# Designing a minibinder for a Chitinophagaceae methyltransferase domain

The target is a methyltransferase domain-containing protein from Chitinophagaceae.

Target sequence: MRLSAAIQLLDHPALRSIIATSPVCWADLGCGEGLFTEALAHLLPRRSAVYGVDLRPKLHSDVVNGVSLIPFYADFIRMPLPTEVDGFLLANALHYVEDKPAFFGTLTTYYRNSPQKGPLLIVEYDTDRPVEQWVPWPVSFASLRPLLQAAGWASVQQLGTVQSVYGGTMYAALALP

Starting binder: NPELAKLFAKFFEFAQNTEDDELYDKMMKSFKEQVHEAQKNGKSYEEIVKIMKELFKKYLKER

Co-folded model of the target and the binder:
Amino acid sequence: MRLSAAIQLLDHPALRSIIATSPVCWADLGCGEGLFTEALAHLLPRRSAVYGVDLRPKLHSDVVNGVSLIPFYADFIRMPLPTEVDGFLLANALHYVEDKPAFFGTLTTYYRNSPQKGPLLIVEYDTDRPVEQWVPWPVSFASLRPLLQAAGWASVQQLGTVQSVYGGTMYAALALP
Amino acid sequence: NPELAKLFAKFFEFAQNTEDDELYDKMMKSFKEQVHEAQKNGKSYEEIVKIMKELFKKYLKER
């Protein structure tokens, strides 16, 4: 997927309406090479930060749109996160999490205003059918919404979709408390 | 490590409130380099806390 397509997938009025005008800190959990780390940075105010959390983060840029991209070497499933955050991004990462309710509980503890939840931004394949080791615990949008609502994100909205290079559809979802 | 998380958040807030863009860029670059180097060398979170405290001392003098 190209960076422009990733930006377009996330660039929705619902997300823009909750982004502050002052600098914020987000974590991109399972950031990989940082495609969605960079895409998110294009939407945040300057002097914001995005922590790219991965066992082997491969961020290609130091600063994007005045936003610092900060690699952090950790297993995002086990946590800990190095800092308090204003929001989370999980792009192609949530399908590696088997016990999603427990994971969502852990995320809550890292919000700046914990136990008050903040934004949770998810990009995933729109399917519930596993693909062996590649996508072991997928979650369609239809399945994701009730899981997040049960975990305390009352508003779960689909921002958009994009076709996967491997076939099928990917969605972006924004969860708000 | 709650102490480390608080120090990261405080350093970020301190840097954000710096009026001089060049000093801000220096602070953020130094932060990234030191944390990255510490993780590469297997430093404990307690050792990273000490690094963060030294970064605070350095940049308090430059303001």

Every structure and binding outcome here comes from computation, not from experiment.

## Around target R47

Binder T18 makes a backbone hydrogen bond to target R47, while binder Y24 lies against that arginine and bonds to its backbone. Suppose T18A and Y24W were present. Would this become a poorer binder?

Prediction: No, a better one, and it becomes the working design. A18 keeps the backbone bond. W24 loses tyrosine's bond but reaches target V63, G66 and S68 as well as R47, so its broader ring plausibly contributes.

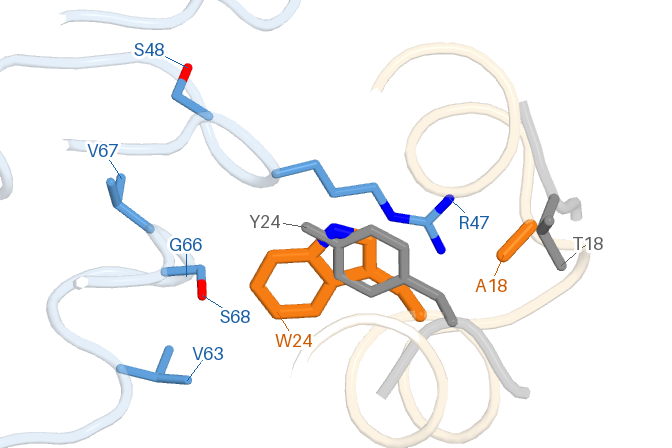
Y24W and T18A near target R47, V63, G66 and S68, with old side chains gray, new ones orange and target residues blue. Here and below, any dashes link polar atoms that lie close in one sampled model; the text counts only contacts that most of the models share.

Binder Q16 rests on target P23, and both Q16 and A18 make backbone bonds to target R47. Would Q16D with A18G be a step backward?

Prediction: Yes, binding worsens greatly, and no reliable pose emerges. Aspartate and glycine both favor helices less than the residues they replace, and may unsettle this turn.

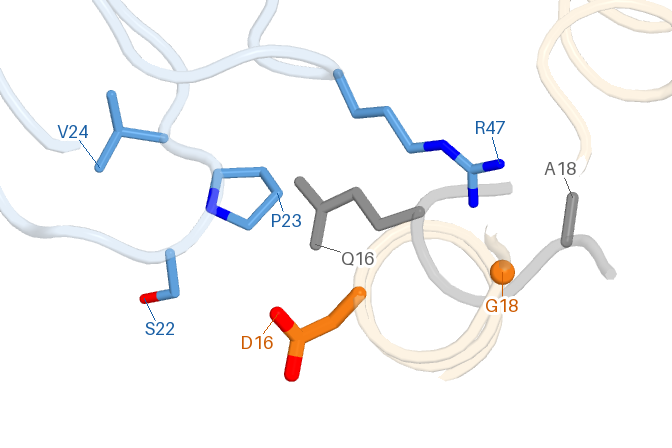
Q16D and A18G laid onto the earlier pose, beside target P23 and R47.

## The target's D62 and P82 regions

Binder A5 touches target T83 and shares a backbone bond with P82. Binder K32 forms a salt bridge with target D62, hydrogen-bonds to D62, S68 and L69, and lies against I70. Is binding impaired by A5K with K32I?

Prediction: Yes, severely. K5 contacts target P82 and T83. I32 still touches target D62, S68 and I70, but a hydrocarbon side chain cannot replace lysine's polar bonds, a likely cost.

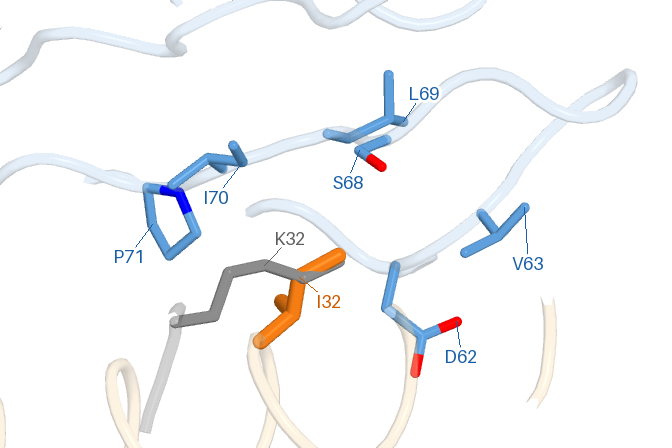
K32I beside target D62, S68, L69 and I70.

Suppose K32I came with Q16R instead, changing both the lysine at target D62 and the glutamine at target P23 and R47. Would the binder be poorer?

Prediction: Yes, much poorer. R16 keeps glutamine's contacts and adds a bond to the target P23 backbone. I32 again lacks the polar bonds, which strengthens the suspicion against it.

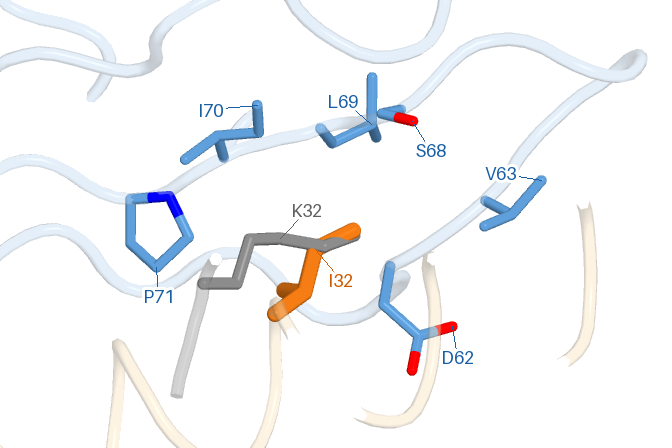
K32I near target D62, S68 and I70.

Binder F8 sits against target Y51, P82 and T83, and binder D20 makes a backbone bond to target R47. Would F8M with D20S be a step backward?

Prediction: Yes, binding worsens. S20 keeps the bond, while M8 loses target T83. A flexible methionine may fill this spot less well than a flat ring.

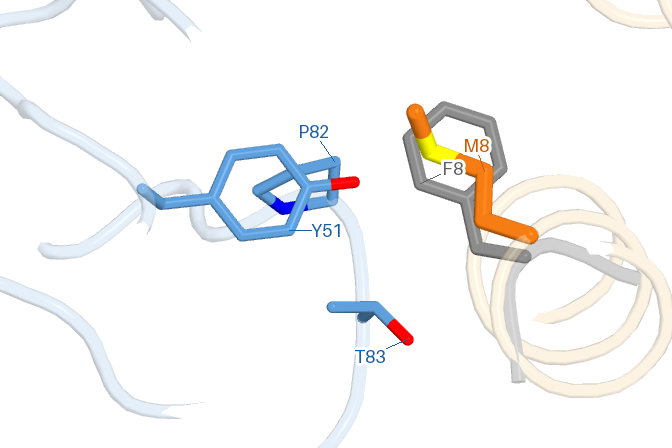
F8M among target Y51, P82 and T83.

Binder A5 meets target P82 and T83, and binder M28 touches target S68. Is binding impaired by A5G with M28I?

Prediction: Yes, badly. I28 still reaches target S68, and G5 keeps its backbone bond but loses target T83. Binder F8 also leaves target Y51. Glycine may loosen the first helix, though the branched isoleucine could share the blame.

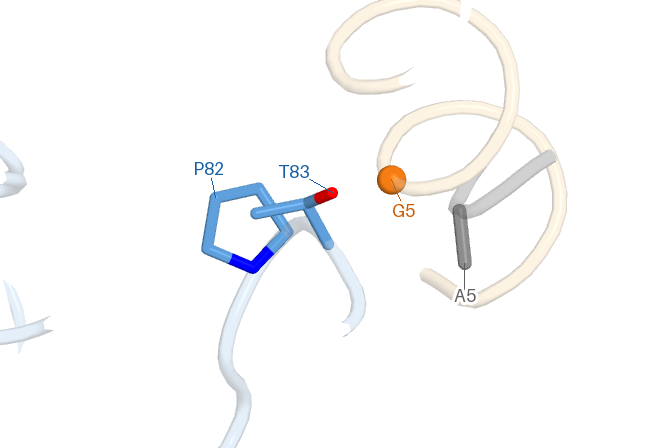
A5G beside target P82 and T83.

## Along the binder's first two helices

Binder F12 contacts target C25, Y51 and I70, and D20 bonds through its backbone to target R47. Suppose F12V and D20S were present. Would the binder be poorer?

Prediction: No, better, and both substitutions join the working design. V12 only grazes target A49, Y51 and I70, S20 keeps its bond, and binder F8 loses its contacts. However, binder Q16 gains bonds to the backbones of target V24 and R47. Perhaps the smaller valine lets that end of the helix settle closer.

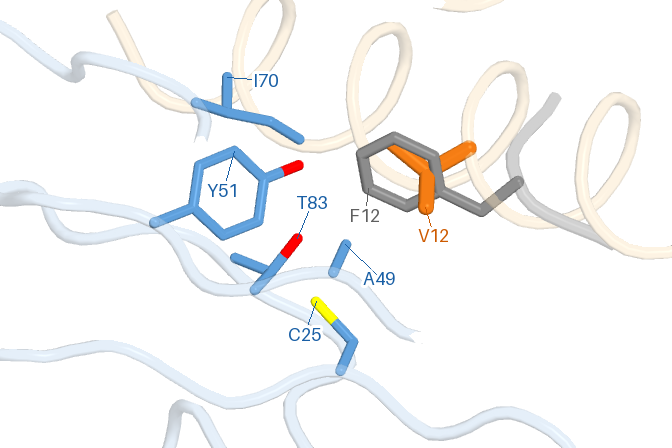
F12V near target C25, A49, Y51 and I70.

Binder A5 now only brushes target L81, P82 and T83, while binder D21 forms salt bridges with target R46 and R47. Would A5S with D21G be a step backward?

Prediction: Yes, binding worsens. The binder adopts a different pose, with S5 against target P71 and G21 hardly reaching R47. Losing the negative charge may release an anchor.

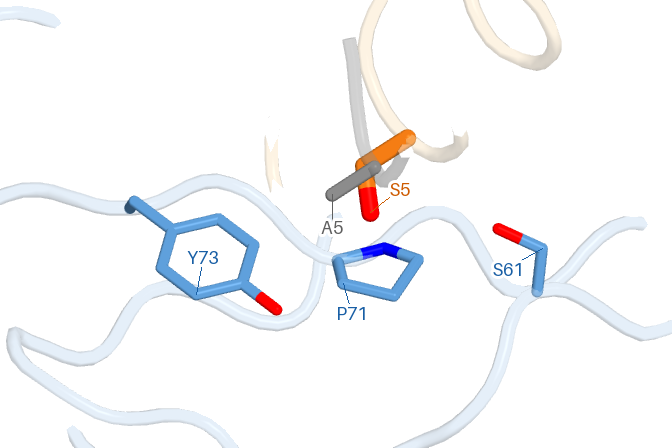
A5S with the old binder laid onto the new pose, near target S61, P71 and Y73.

Binder W24 covers target R47, G66 and S68, and binder H36 hydrogen-bonds to target Y73. Is binding impaired by W24Y with H36K?

Prediction: Yes, heavily. Y24 touches only target R47, and K36 finds no lasting partner. Binder M28 and F31 also lose target I70, suggesting that the second helix sits less snugly.

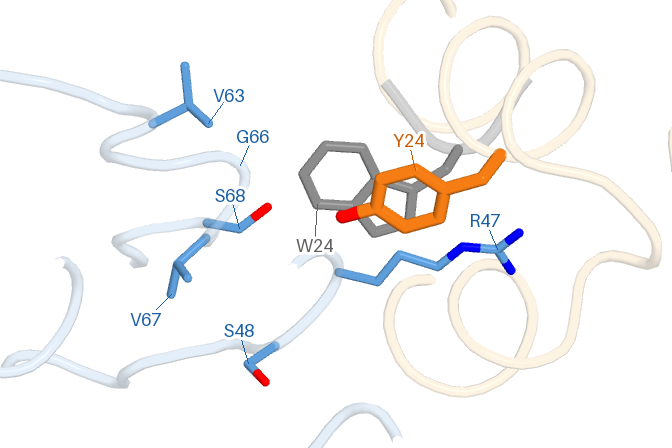
W24Y beside target R47, G66 and S68.

Binder N1 skims target P80, and binder A5 skims target L81, P82 and T83. Suppose N1M and A5K were present. Would the binder be poorer?

Prediction: No, better, and this becomes the working design. M1 settles on target P80, K5 reaches target P82, T83 and Y110, and binder F8 regains its contacts. Longer side chains probably bridge a gap here. A5K's earlier poor showing may therefore reflect its partner, K32I.

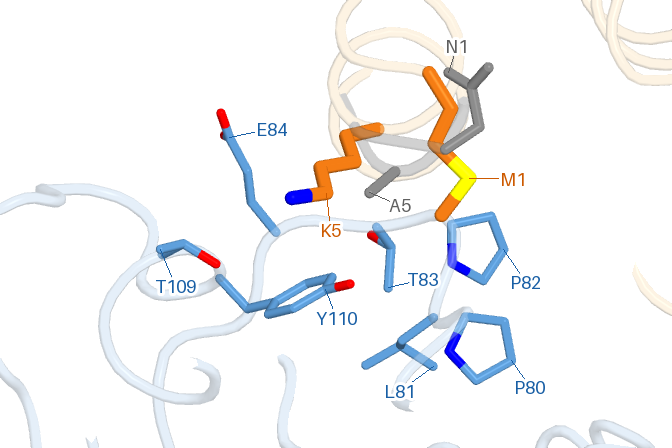
A5K and N1M with the old binder laid onto the new pose, near target P80, P82, T83 and Y110.

## The target's P23 loop and central strands

Binder Q16 now touches target P23 and R47 and bonds to the V24 and R47 backbones, while K32 retains its network around target D62. Would Q16R with K32I be a step backward in this setting?

Prediction: Yes, binding worsens. R16 keeps the hydrogen bonds but stops packing against target R47. I32 again forfeits lysine's salt bridge and hydrogen bonds, the likelier cause.

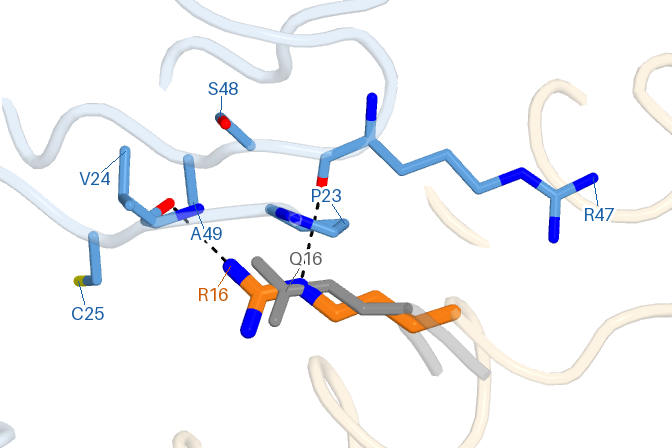
Q16R beside target P23, V24 and R47.

Binder V35 rests on target F72, and Q16 lies along target P23, V24 and R47. Is binding impaired by Q16R with V35L?

Prediction: Yes, sharply, even with binder K32 intact. R16 keeps its bonds and L35 still meets target F72, while binder K5 loses target P82 and binder F8 loses target Y51. Leucine may crowd the fit, or arginine may be unwelcome beside target R47; the contacts do not settle which.

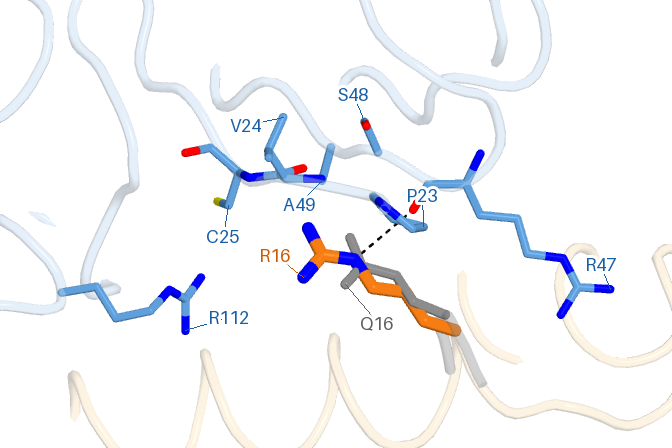
Q16R near target P23, V24, R47 and R112.

Binder E13 has no persistent target contact, whereas K32 bonds to target D62, S68 and L69. Suppose E13D and K32Y were present. Would the binder be poorer?

Prediction: Yes, far poorer. D13 also lacks a steady partner, and Y32 leans on target D62 and P71 without polar bonds. As with isoleucine, packing seems a poor replacement for lysine's charge.

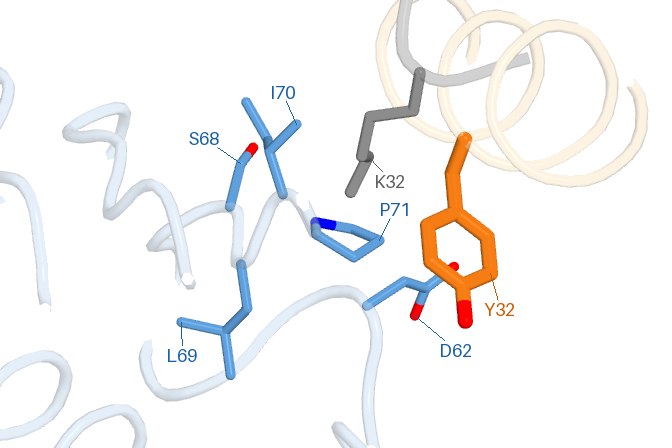
K32Y beside target D62, S68 and P71.

## The rim and the aromatic contacts

Neither binder F14 nor K40 touches the target consistently. Would F14L with K40E be a step backward?

Prediction: No, more like standing still, and the working design stays as it is. L14 and E40 make no steady contacts either, which probably explains the tolerance.

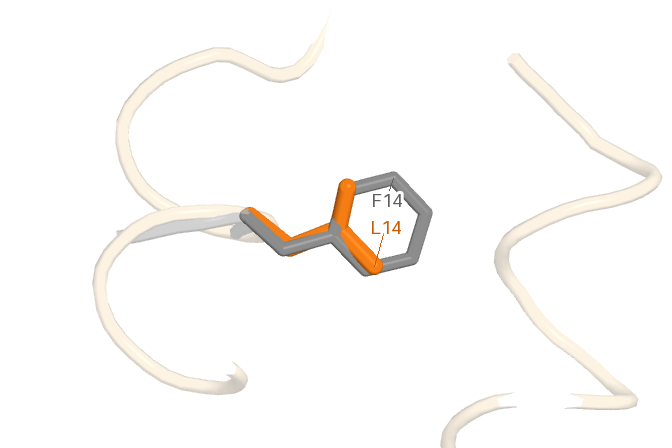
F14L, with no target residue close enough to be drawn.

Binder K5 lies against target P82, T83 and Y110, and binder A9 lightly touches target T83, E84 and R112. Is binding impaired by K5F with A9G?

Prediction: Yes, impaired. F5 spreads over target F72, P80, L81 and P82, G9 makes only faint contact, and binder F8 loses its partners. The new ring may displace F8, or glycine may weaken the helix.

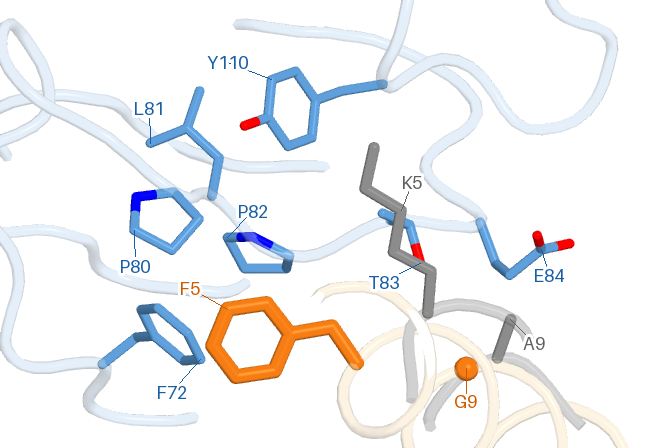
K5F and A9G near target F72, P82, T83 and Y110.

Binder N17 just reaches target R47, and A18 makes a backbone bond to it. Suppose N17D and A18E were present. Would the binder be poorer?

Prediction: Yes, much poorer, with no dependable pose. Acids might seem to suit an arginine, but these sit close to the binder's own E19, D21 and E22, and repulsion could distort the loop.

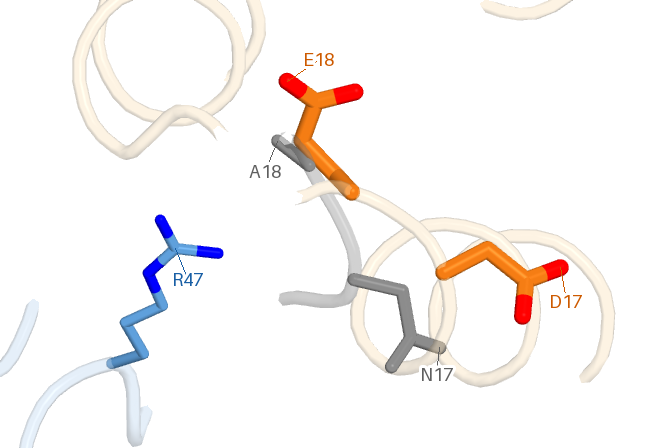
A18E and N17D laid onto the earlier pose, beside target R47.

Binder F8 contacts target Y51, P82 and T83, while W24 spans target R47, V63, G66 and S68. Would F8H with W24Y be a step backward?

Prediction: Yes, binding worsens greatly. H8 hydrogen-bonds to target Y51 and keeps P82 and T83. Y24 bonds to and rests on target R47 alone, and binder M28 loses target S68 and I70. The new bonds apparently cannot repay the lost packing.

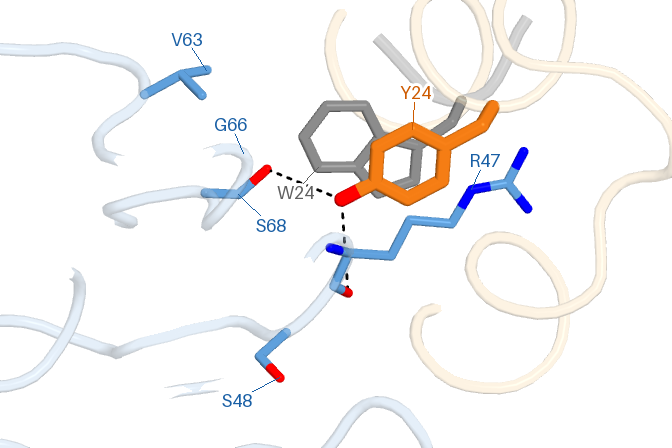
W24Y near target R47, V63, G66 and S68.

## What the target asks of a binder

The best design carries N1M, A5K, F12V, T18A, D20S and Y24W. It has a confidently modelled interface and is predicted to bind far better than the starting binder.

Final sequence: MPELKKLFAKFVEFAQNAESDELWDKMMKSFKEQVHEAQKNGKSYEEIVKIMKELFKKYLKER

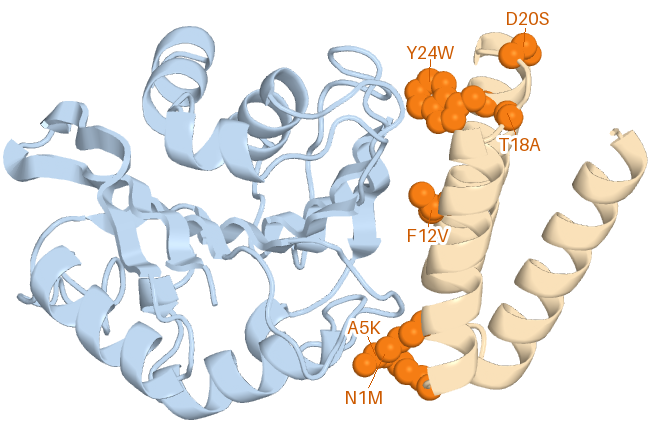
The final complex, with the target pale blue, the binder pale orange and side chains that differ from the start as orange spheres.

Because substitutions come in pairs, each position's role is an inference. Around target R47, the predictions favor tryptophan at binder position 24, an acid at 21, glutamine at 16 and an undisturbed loop backbone at 18 and 20. They favor lysine at 32 for its bonds to target D62, S68 and L69.

Along target P80 to T83, they favor long side chains at binder positions 1 and 5, here methionine and lysine, with phenylalanine at 8 and a compact valine at 12. Binder M28, F31, V35, H36 and Q39 complete the surface over target I70, F72 and Y73, while positions 14 and 40 appear tolerant.

The predictions argue against glycine at the interface, added acids at binder positions 16 to 18, arginine at 16, tyrosine in place of W24, and trading K32 for an uncharged side chain.